# Antibody side chains at the surface of the RimO TRAM domain

The target was the TRAM domain of ribosomal protein uS12 methylthiotransferase RimO from Vibrio cholerae serotype O1.

Target sequence: QKRIGSTMQVLIDEVDEEGAIGRTYADAPEIDGLVYLNGETNLKPGELVNVVIEHADEYDLWGSILH

Starting antibody Fv, numbered sequentially along each chain: VH: QVQLVQSGAEVKKPGASVKVSCKASGYTETNRYINWMRQAPGQGLEWMGWISLKSGKTTYADKFQGRVTFTLDTSISTAYMELSRLRSDDTAVYYCARMLTPPRGEFDYWGQGTLVTVSS VL: DVVMTQSPLSLPVTLGQPASISCRSSQSFLNHHGQSLLHWYLQKPGQSPQLLIYLASRRFSGVPDRFSGSGSGTDFTLKISRVEAEDVGVYYCMQSIDGPLTFGQGTKLEIK

This is the structural model for those sequences.
């Protein structure tokens, strides 16, 4: 919640036709969860991308790629 | 906070179509999904598919492919479900529900439901 | 399609006593991240369903802590530690690992 609006590095784990899933790379997260990138279908597993966090819940984060 | 408000009950004859609306009130981000379910009288829940609010891309359950269409009017924060060639066994309460992300798949907020009755 | 089997289908309970509902699937719900894609909803009389538990064990915001979920693989349990009058309704499990998304048959909880 307090992370909304911040930018984080995200390591991409998987990509499908609905989007991508990754994990925070540089932070030892208090959230040991995932980062969801709904609609990001042009990424590859293993990519490291900068993400603007748009939503968070108790466990996970959502965001969009920052280029 | 987030509320999904659906259109009112409908009575239709076999062979007609019905279009149910689902309006987000309060705040709804465009990177979410709207799912549609139905519940026949006295029965359980059946998933019909979803639409991405970001892209408008639709996914339909095979059972409804060819008869159901999901659309959006983003100017009024409203999703629509249209079911054609209605049969009596399409009589059900139709629900919309919000999904944050397909990889998790839970529906956190539901509309109040719309009864569609199909009778001759 | 993934088949979800709930038991019992009818669950009369004395107020203040615990309740337990089972949900069994025809295939495992673990994804690549170790998450069980199994969710629980309550449909109170005359209302739409509401989310209780997601990802097998995560309590949704505002859900009382007397509700808990457990399980993995193919067998899942929803527990209510002390049943209250407002807990009456039909409980559904739902899987989201494989399309189409499918629900269990429902378990009707009633106060006896």
């Amino acid at each position: 919640q307090k992370r909304i609006g911040s930018t984080m590095q995200v390591l991409i784990d998987e990509v499908d036709e609905e989007g991508a899933i990754g994990r925070t790379y540089a932070d030892a997260p208090e959230i040991d969860g995932l980062v969801y990138l709904n609609g990001e279908t042009n990424l590859k597993p293993g990519e490291l991308v900068n993400v603007v966090i748009e939503h968070a819940d108790e466990y996970d984060l959502w965001g969009s790629i920052l280029h | 906070q987030v509320q999904l408000v659906q259109s009112g009950a409908e009575v239709k004859k076999p062979g007609a179509s019905v279009k149910v609306s689902c309006k987000a009130s309060g705040y709804t981000e465009t990177n979410r999904y709207i799912n549609w379910m139905r519940q026949a009288p006295g029965q359980g829940l059946e998933w019909m598919g979803w639409i991405s609010l970001k892209s408008g891309k639709t996914t339909y359950a095979d059972k409804f492919q060819g008869r159901v269409t999901f659309t959006l009017d983003t100017s009024i924060s409203t999703a629509y479900m249209e079911l054609s060639r209605l049969r009596s066994d399409d009589t059900a309460v139709y629900y919309c529900a919000r999904m944050l992300t397909p990889p998790r798949g839970e529906f956190d907020y539901w509309g109040q439901g719309t009864l569609v009755t199909v009778s001759s | 399609d993934v088949v979800m089997t709930q038991s019992p289908l009818s669950l009369p309970v004395t107020l203040g006593q615990p309740a337990s509902i089972s949900c069994r699937s025809s295939q495992s719900f673990l994804n690549h991240h170790g998450q069980s894609l199994l969710h629980w909803y309550l449909q109170k009389p005359g209302q739409s369903p509401q989310l209780l538990i997601y990802l097998a064990s995560r309590r949704f915001s505002g859900v009382p802590d007397r509700f808990s979920g457990s399980g993995s693989g193919t067998d899942f349990t929803l527990k209510i530690s002390r049943v209250e009058a407002e807990d009456v309704g039909v409980y559904y499990c739902m899987q989201s690992i494989d399309g189409p998304l499918t629900f269990g048959q429902g378990t009707k909880l009633e106060i006896k």

Every structure and outcome described here came from prediction, with no binding measured in an experiment.

## The heavy-chain loops and the surface around target W62

The first mutant, heavy-chain L100Y in CDR-H3, scored far below its parent, the starting design. The leucine had rested against target W62 while its backbone hydrogen-bonded to target N38. With tyrosine there, the antibody could not be placed confidently on the target, suggesting that the larger, rigid ring fitted this site poorly.

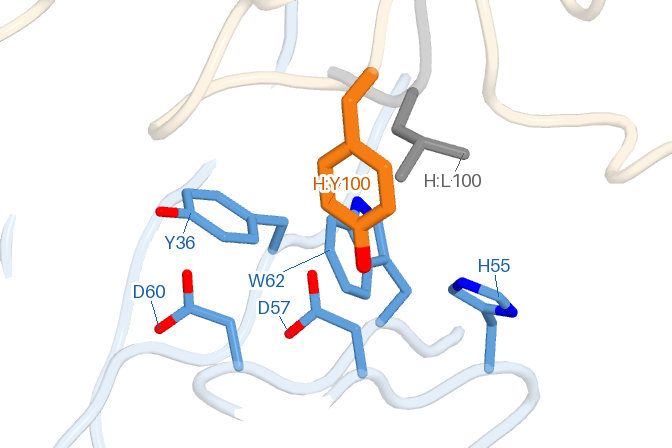
Heavy-chain L100Y laid onto the parent's pose, with the old side chain gray, the new one orange and target Y36, H55, D57, D60 and W62 blue. In every panel, a dashed line is a polar contact in that particular model; the description keeps to bonds found in a majority of the models.

Heavy-chain N31R/R104Y was computed to be strongly unfavorable. In CDR-H1, N31 had made a backbone hydrogen bond to target N38. In CDR-H3, R104 had lain against target Y36 and W62 and formed salt bridges with target D57 and D60. Tyrosine lacks the charge for those bridges, a plausible reason why no reliable complex emerged, although either change could have contributed.

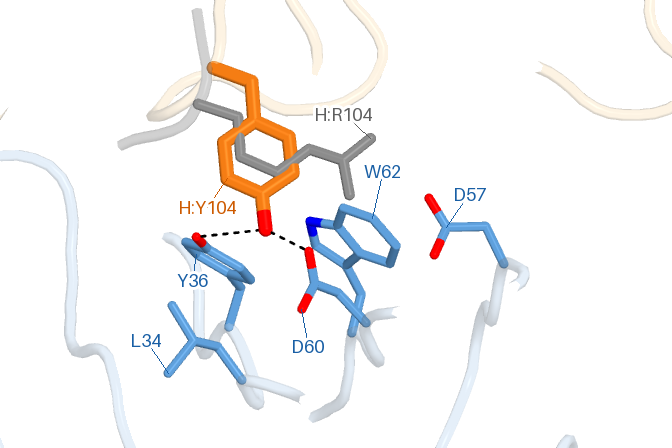
Heavy-chain R104Y beside target L34, Y36, D57, D60 and W62.

Pairing heavy-chain K54L with light-chain R58W gave a mutant that scored far below the parent. The CDR-H2 lysine had hydrogen-bonded to the backbone of target N38, and the CDR-L2 arginine had touched target Y59 while pairing with target D60. The mutant's placement was uncertain. Hydrophobic replacements probably suited one or both of these polar sites badly.

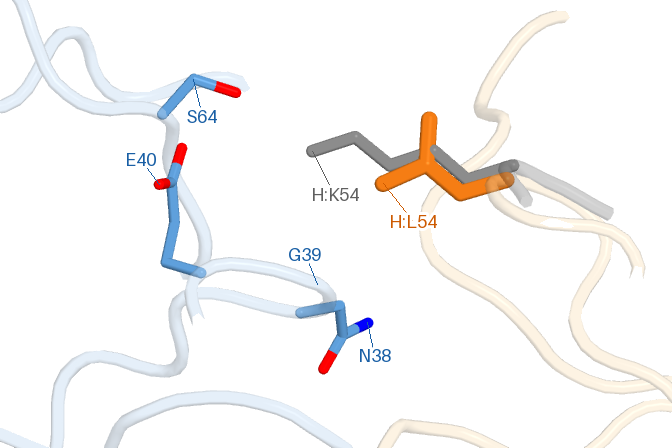
Heavy-chain K54L laid onto the parent's pose near target N38, G39, E40 and S64.

Heavy-chain R32I/L100Y scored below the parent. The CDR-H1 arginine had packed against target H55 and hydrogen-bonded to it, something an isoleucine side chain could only partly reproduce. The penalty was smaller than for L100Y alone, hinting that arginine was not ideal at heavy-chain position 32, but neither mutant gave a structure dependable enough to show why.

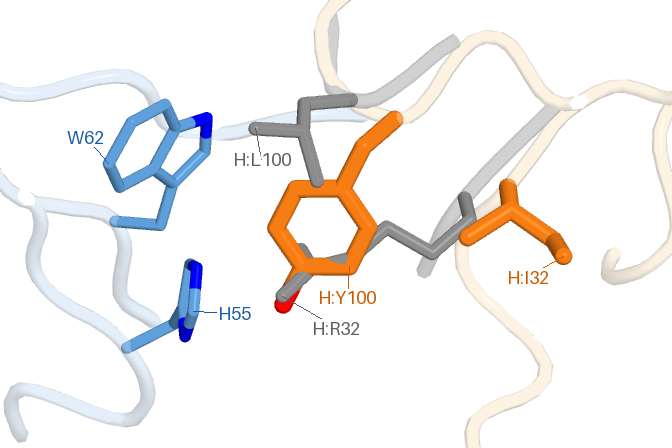
Heavy-chain R32I/L100Y with target H55 and W62.

The CDR-H3 pair of changes heavy-chain L100D/P102E was computed to be highly unfavorable. Leucine had covered target W62, and proline had sat against target E18. No convincing arrangement was found for the mutant. Two new carboxylates probably sacrificed nonpolar packing and introduced repulsion on an already acidic surface.

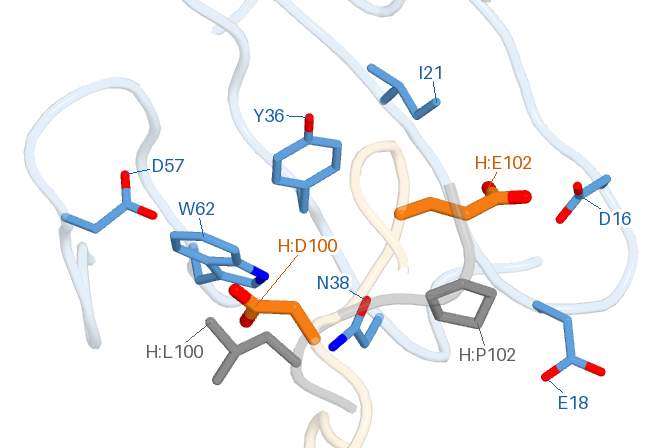
Heavy-chain L100D/P102E laid onto the parent's pose among target residues including D16, E18, D57 and W62.

Heavy-chain T101S/P103A scored about level with the parent and was not kept. Serine preserved the threonine's hydrogen bond to target N38 and its contact with target Y36, losing only the packing against target W62. Alanine still reached target I21 and Y36, as proline had. This stretch of CDR-H3 apparently tolerated smaller residues of similar character.

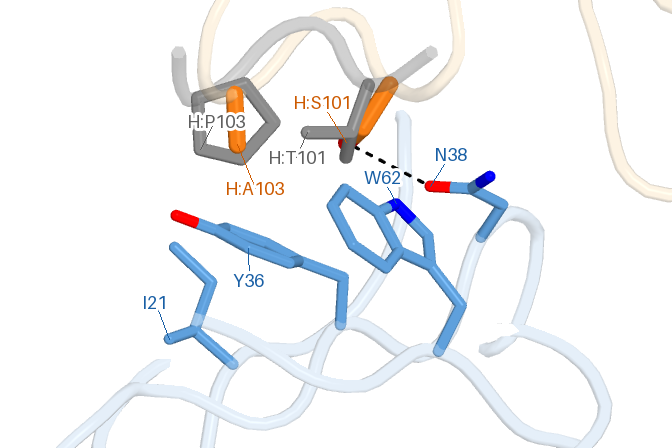
Heavy-chain T101S/P103A with target I21, Y36, N38 and W62.

## The flanks at target E14 and H55

Heavy-chain F107L together with light-chain H33Y scored above the parent, and both changes were carried forward. Heavy-chain position 107, in CDR-H3, had no consistent target contact before or after. In CDR-L1, histidine had packed against target D13, E14 and L34. Tyrosine kept that packing and extended it to target I21 and R23, although the hydrogen bond to E14 was absent in this model. Broader coverage by the larger ring could explain the gain, but the two changes were not tested separately.

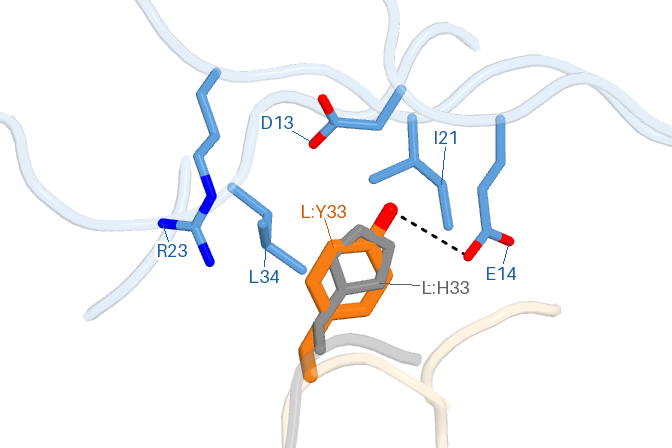
Light-chain H33Y against target D13, E14, I21, R23 and L34.

Heavy-chain R32Y was computed to be favorable, and this mutant became the parent. Arginine had leaned on target H55, whereas tyrosine made no persistent contact with the target. The new interactions appeared elsewhere: heavy-chain L100 now met target H55, and heavy-chain K54 hydrogen-bonded to target S64. The benefit therefore seemed indirect, perhaps because removing the arginine let nearby residues settle closer.

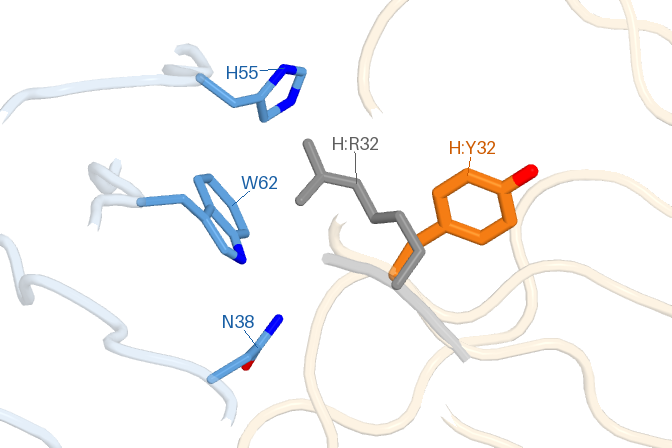
Heavy-chain R32Y near target N38, H55 and W62.

## CDR-H3 and the neighboring CDR1 loops

Heavy-chain L100W/R104M scored far below this parent. L100 had been in contact with target H55 and W62, while R104 had spanned the target's aromatic pair, Y36 and W62, and its acidic pair, D57 and D60. The model no longer settled on a binding mode. Tryptophan may have crowded the first site, and methionine, though long and flexible, could not supply salt bridges at the second.

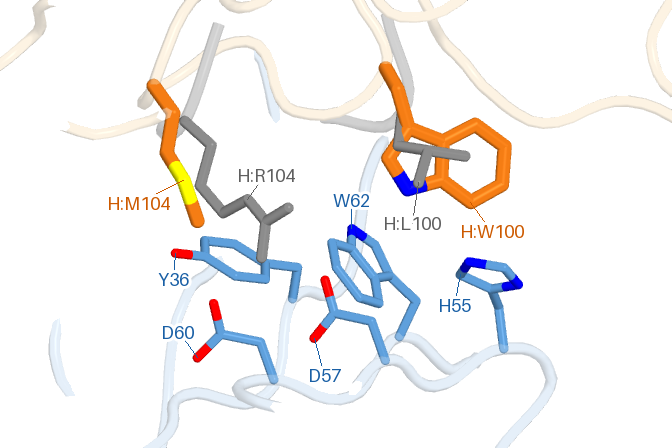
Heavy-chain L100W/R104M with target Y36, H55, D57, D60 and W62.

Making Y33K in both the heavy chain and the light chain was computed to be strongly unfavorable. The heavy-chain tyrosine had hydrogen-bonded to the backbone and side chain of target E18 and rested on target N38. The light-chain tyrosine had covered target D13, E14, I21 and L34, with a hydrogen bond to E14 in this parent. Lysine might seem a natural partner for such acidic patches, yet the mutant had no trustworthy placement. Positive charge apparently could not replace the shape and packing of at least one ring.

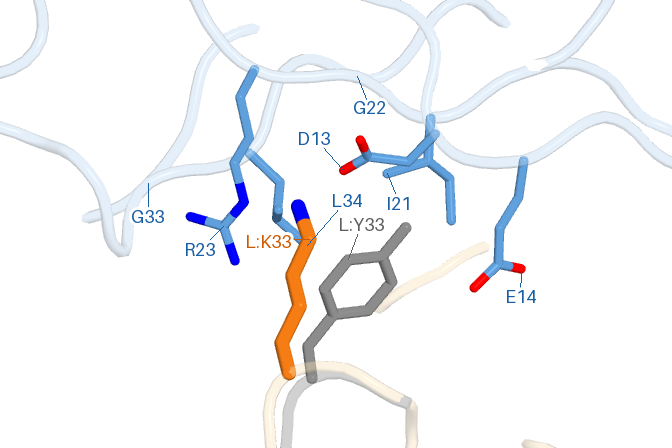
Light-chain Y33K laid onto the parent's pose near target residues including D13, E14, I21, R23 and L34.

The single change heavy-chain L100F scored far below the parent. Phenylalanine retained the backbone hydrogen bond to target N38 and the packing against target H55 and W62, so its own contacts did not explain the drop. However, heavy-chain Y33 lost its packing with target N38, and heavy-chain K54 lost its bond to target S64. As with tyrosine and tryptophan, the ring may have been hard to accommodate, here at the expense of other loops.

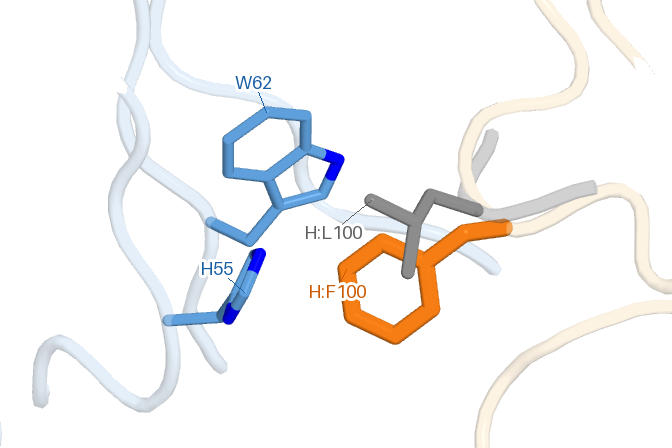
Heavy-chain L100F beside target H55 and W62.

Heavy-chain T101S, now on its own, was computed to be roughly neutral, and threonine stayed. Serine gave up packing against target Y36 and W62 and the hydrogen bond to target N38, bonding to W62 instead. The salt bridge between light-chain R58 and target D60 also disappeared. The contacts did not account for so little effect, though the outcome agreed with the earlier tolerance of serine.

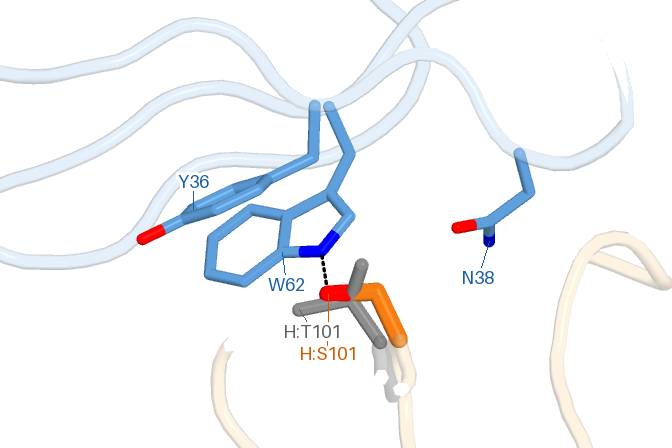
Heavy-chain T101S with target Y36, N38 and W62.

Light-chain H32S scored about the same as the parent and was not adopted. The CDR-L1 histidine had both packed against target E14 and hydrogen-bonded to it. Serine kept only the hydrogen bond, which suggested that the ring's packing added little at this position.

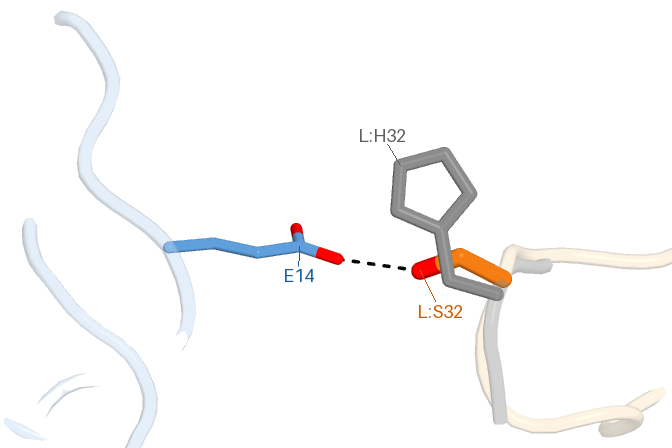
Light-chain H32S next to target E14.

Heavy-chain E29F/S55T scored above the parent and replaced it. In CDR-H1, glutamate had hydrogen-bonded to target H55, whereas phenylalanine lay across target E54, H55 and W62. In CDR-H2, serine had made no lasting contact, and threonine only grazed target G39. Heavy-chain L100 gained a backbone hydrogen bond to target W62, while heavy-chain N31 lost a hydrogen bond to target N38. Exchanging a negative charge for a ring beside acidic and aromatic residues offered the likelier explanation, but a contribution from S55T could not be excluded.

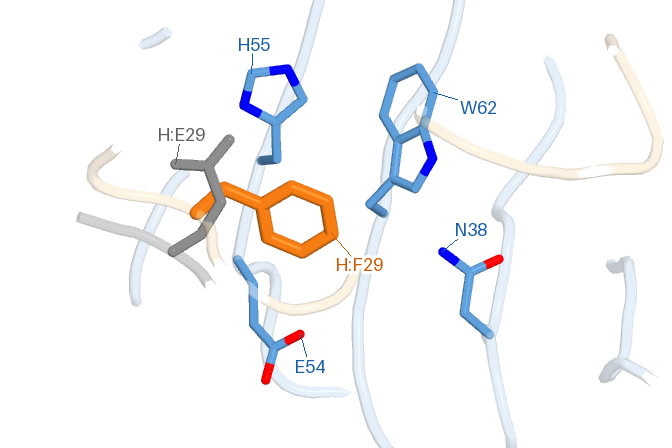
Heavy-chain E29F with target N38, E54, H55 and W62.

## The surface around target Y36

Heavy-chain T101Y was computed to be highly unfavorable. Threonine had fitted against target Y36 and W62 and hydrogen-bonded to target N38. Tyrosine spread over target E18, I21, Y36 and N38, giving up that bond and the W62 contact. Heavy-chain W50 and K57 stopped packing against target E18, and heavy-chain K54 lost its bond to target S64. A new salt bridge from heavy-chain K57 to target E17 and a hydrogen bond from light-chain Y54 to target D57 did not compensate. The bulky ring probably displaced the surrounding interface.

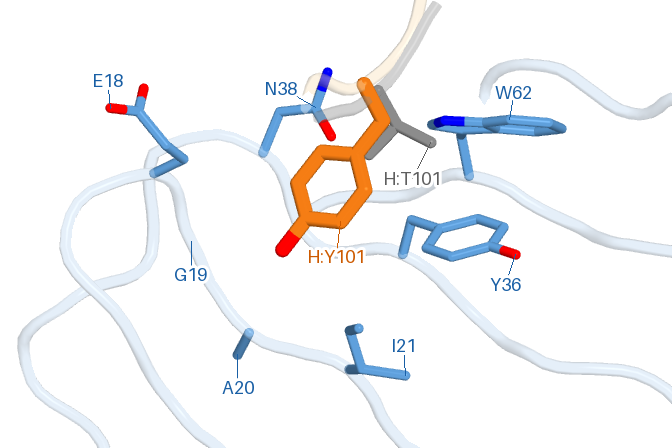
Heavy-chain T101Y among target residues including E18, I21, Y36, N38 and W62.

Combining heavy-chain R104V with light-chain H32K produced a mutant that scored far below the parent. Valine still touched target Y36 but lost target W62 and the salt bridges to target D57 and D60. Lysine stayed against target E14 and formed a salt bridge with it. Also lost were the backbone bond from heavy-chain L100 to target W62, the bond from light-chain Y33 to target D13 and the packing of light-chain Y54 against target Y59. The contacts pointed to removal of the arginine as the main cost, although that change was not isolated.

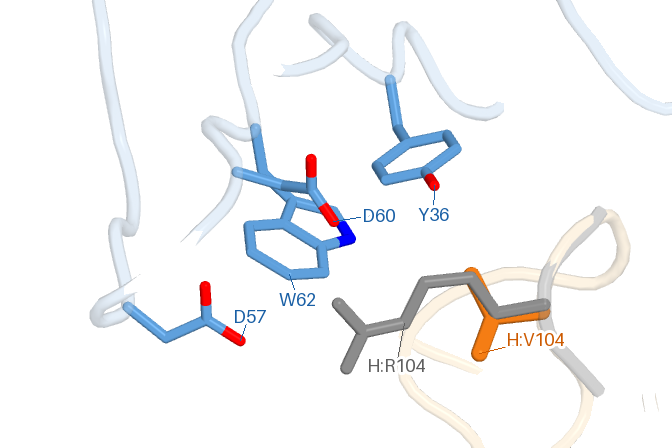
Heavy-chain R104V facing target Y36, D57, D60 and W62.

## The interface as a whole

The best design carried heavy-chain E29F/R32Y/S55T/F107L and light-chain H33Y. It scored far above the starting design, and its interface was predicted with confidence.

Final sequence: VH: QVQLVQSGAEVKKPGASVKVSCKASGYTFTNYYINWMRQAPGQGLEWMGWISLKTGKTTYADKFQGRVTFTLDTSISTAYMELSRLRSDDTAVYYCARMLTPPRGELDYWGQGTLVTVSS VL: DVVMTQSPLSLPVTLGQPASISCRSSQSFLNHYGQSLLHWYLQKPGQSPQLLIYLASRRFSGVPDRFSGSGSGTDFTLKISRVEAEDVGVYYCMQSIDGPLTFGQGTKLEIK

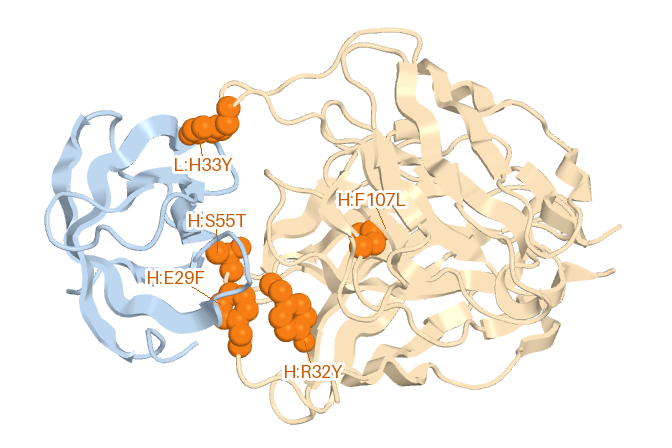
The whole final complex, with the target pale blue, the antibody pale orange and side chains that differ from the start shown as orange spheres.

At the center of the interface, the predictions favored a closely fitted CDR-H3. Heavy-chain position 100 did best with leucine against target H55 and W62, and position 101 with a small hydroxyl-bearing residue, threonine or serine. Arginine at heavy-chain position 104 combined packing against target Y36 and W62 with charge pairing to target D57 and D60. Every mutant lacking it scored far lower, although each also carried a second change.

Around that center, the favored design placed aromatic rings on the target: heavy-chain F29 over target E54, H55 and W62, heavy-chain Y33 at target E18 and N38, and light-chain Y33 across the patch containing target D13, I21 and L34. Basic side chains met the target's acids, with heavy-chain K54 at E40, heavy-chain K57 at E18 and light-chain R58 at D60. Tyrosine was preferred to arginine at heavy-chain position 32, while a small hydrogen-bonding residue seemed sufficient at light-chain position 32.

The predictions argued most clearly against aromatic rings at heavy-chain positions 100 and 101. On the evidence of paired changes, they also disfavored adding acids to CDR-H3, replacing the basic contacts with hydrophobic residues and trading the contacting tyrosines for lysine merely because the target is acidic.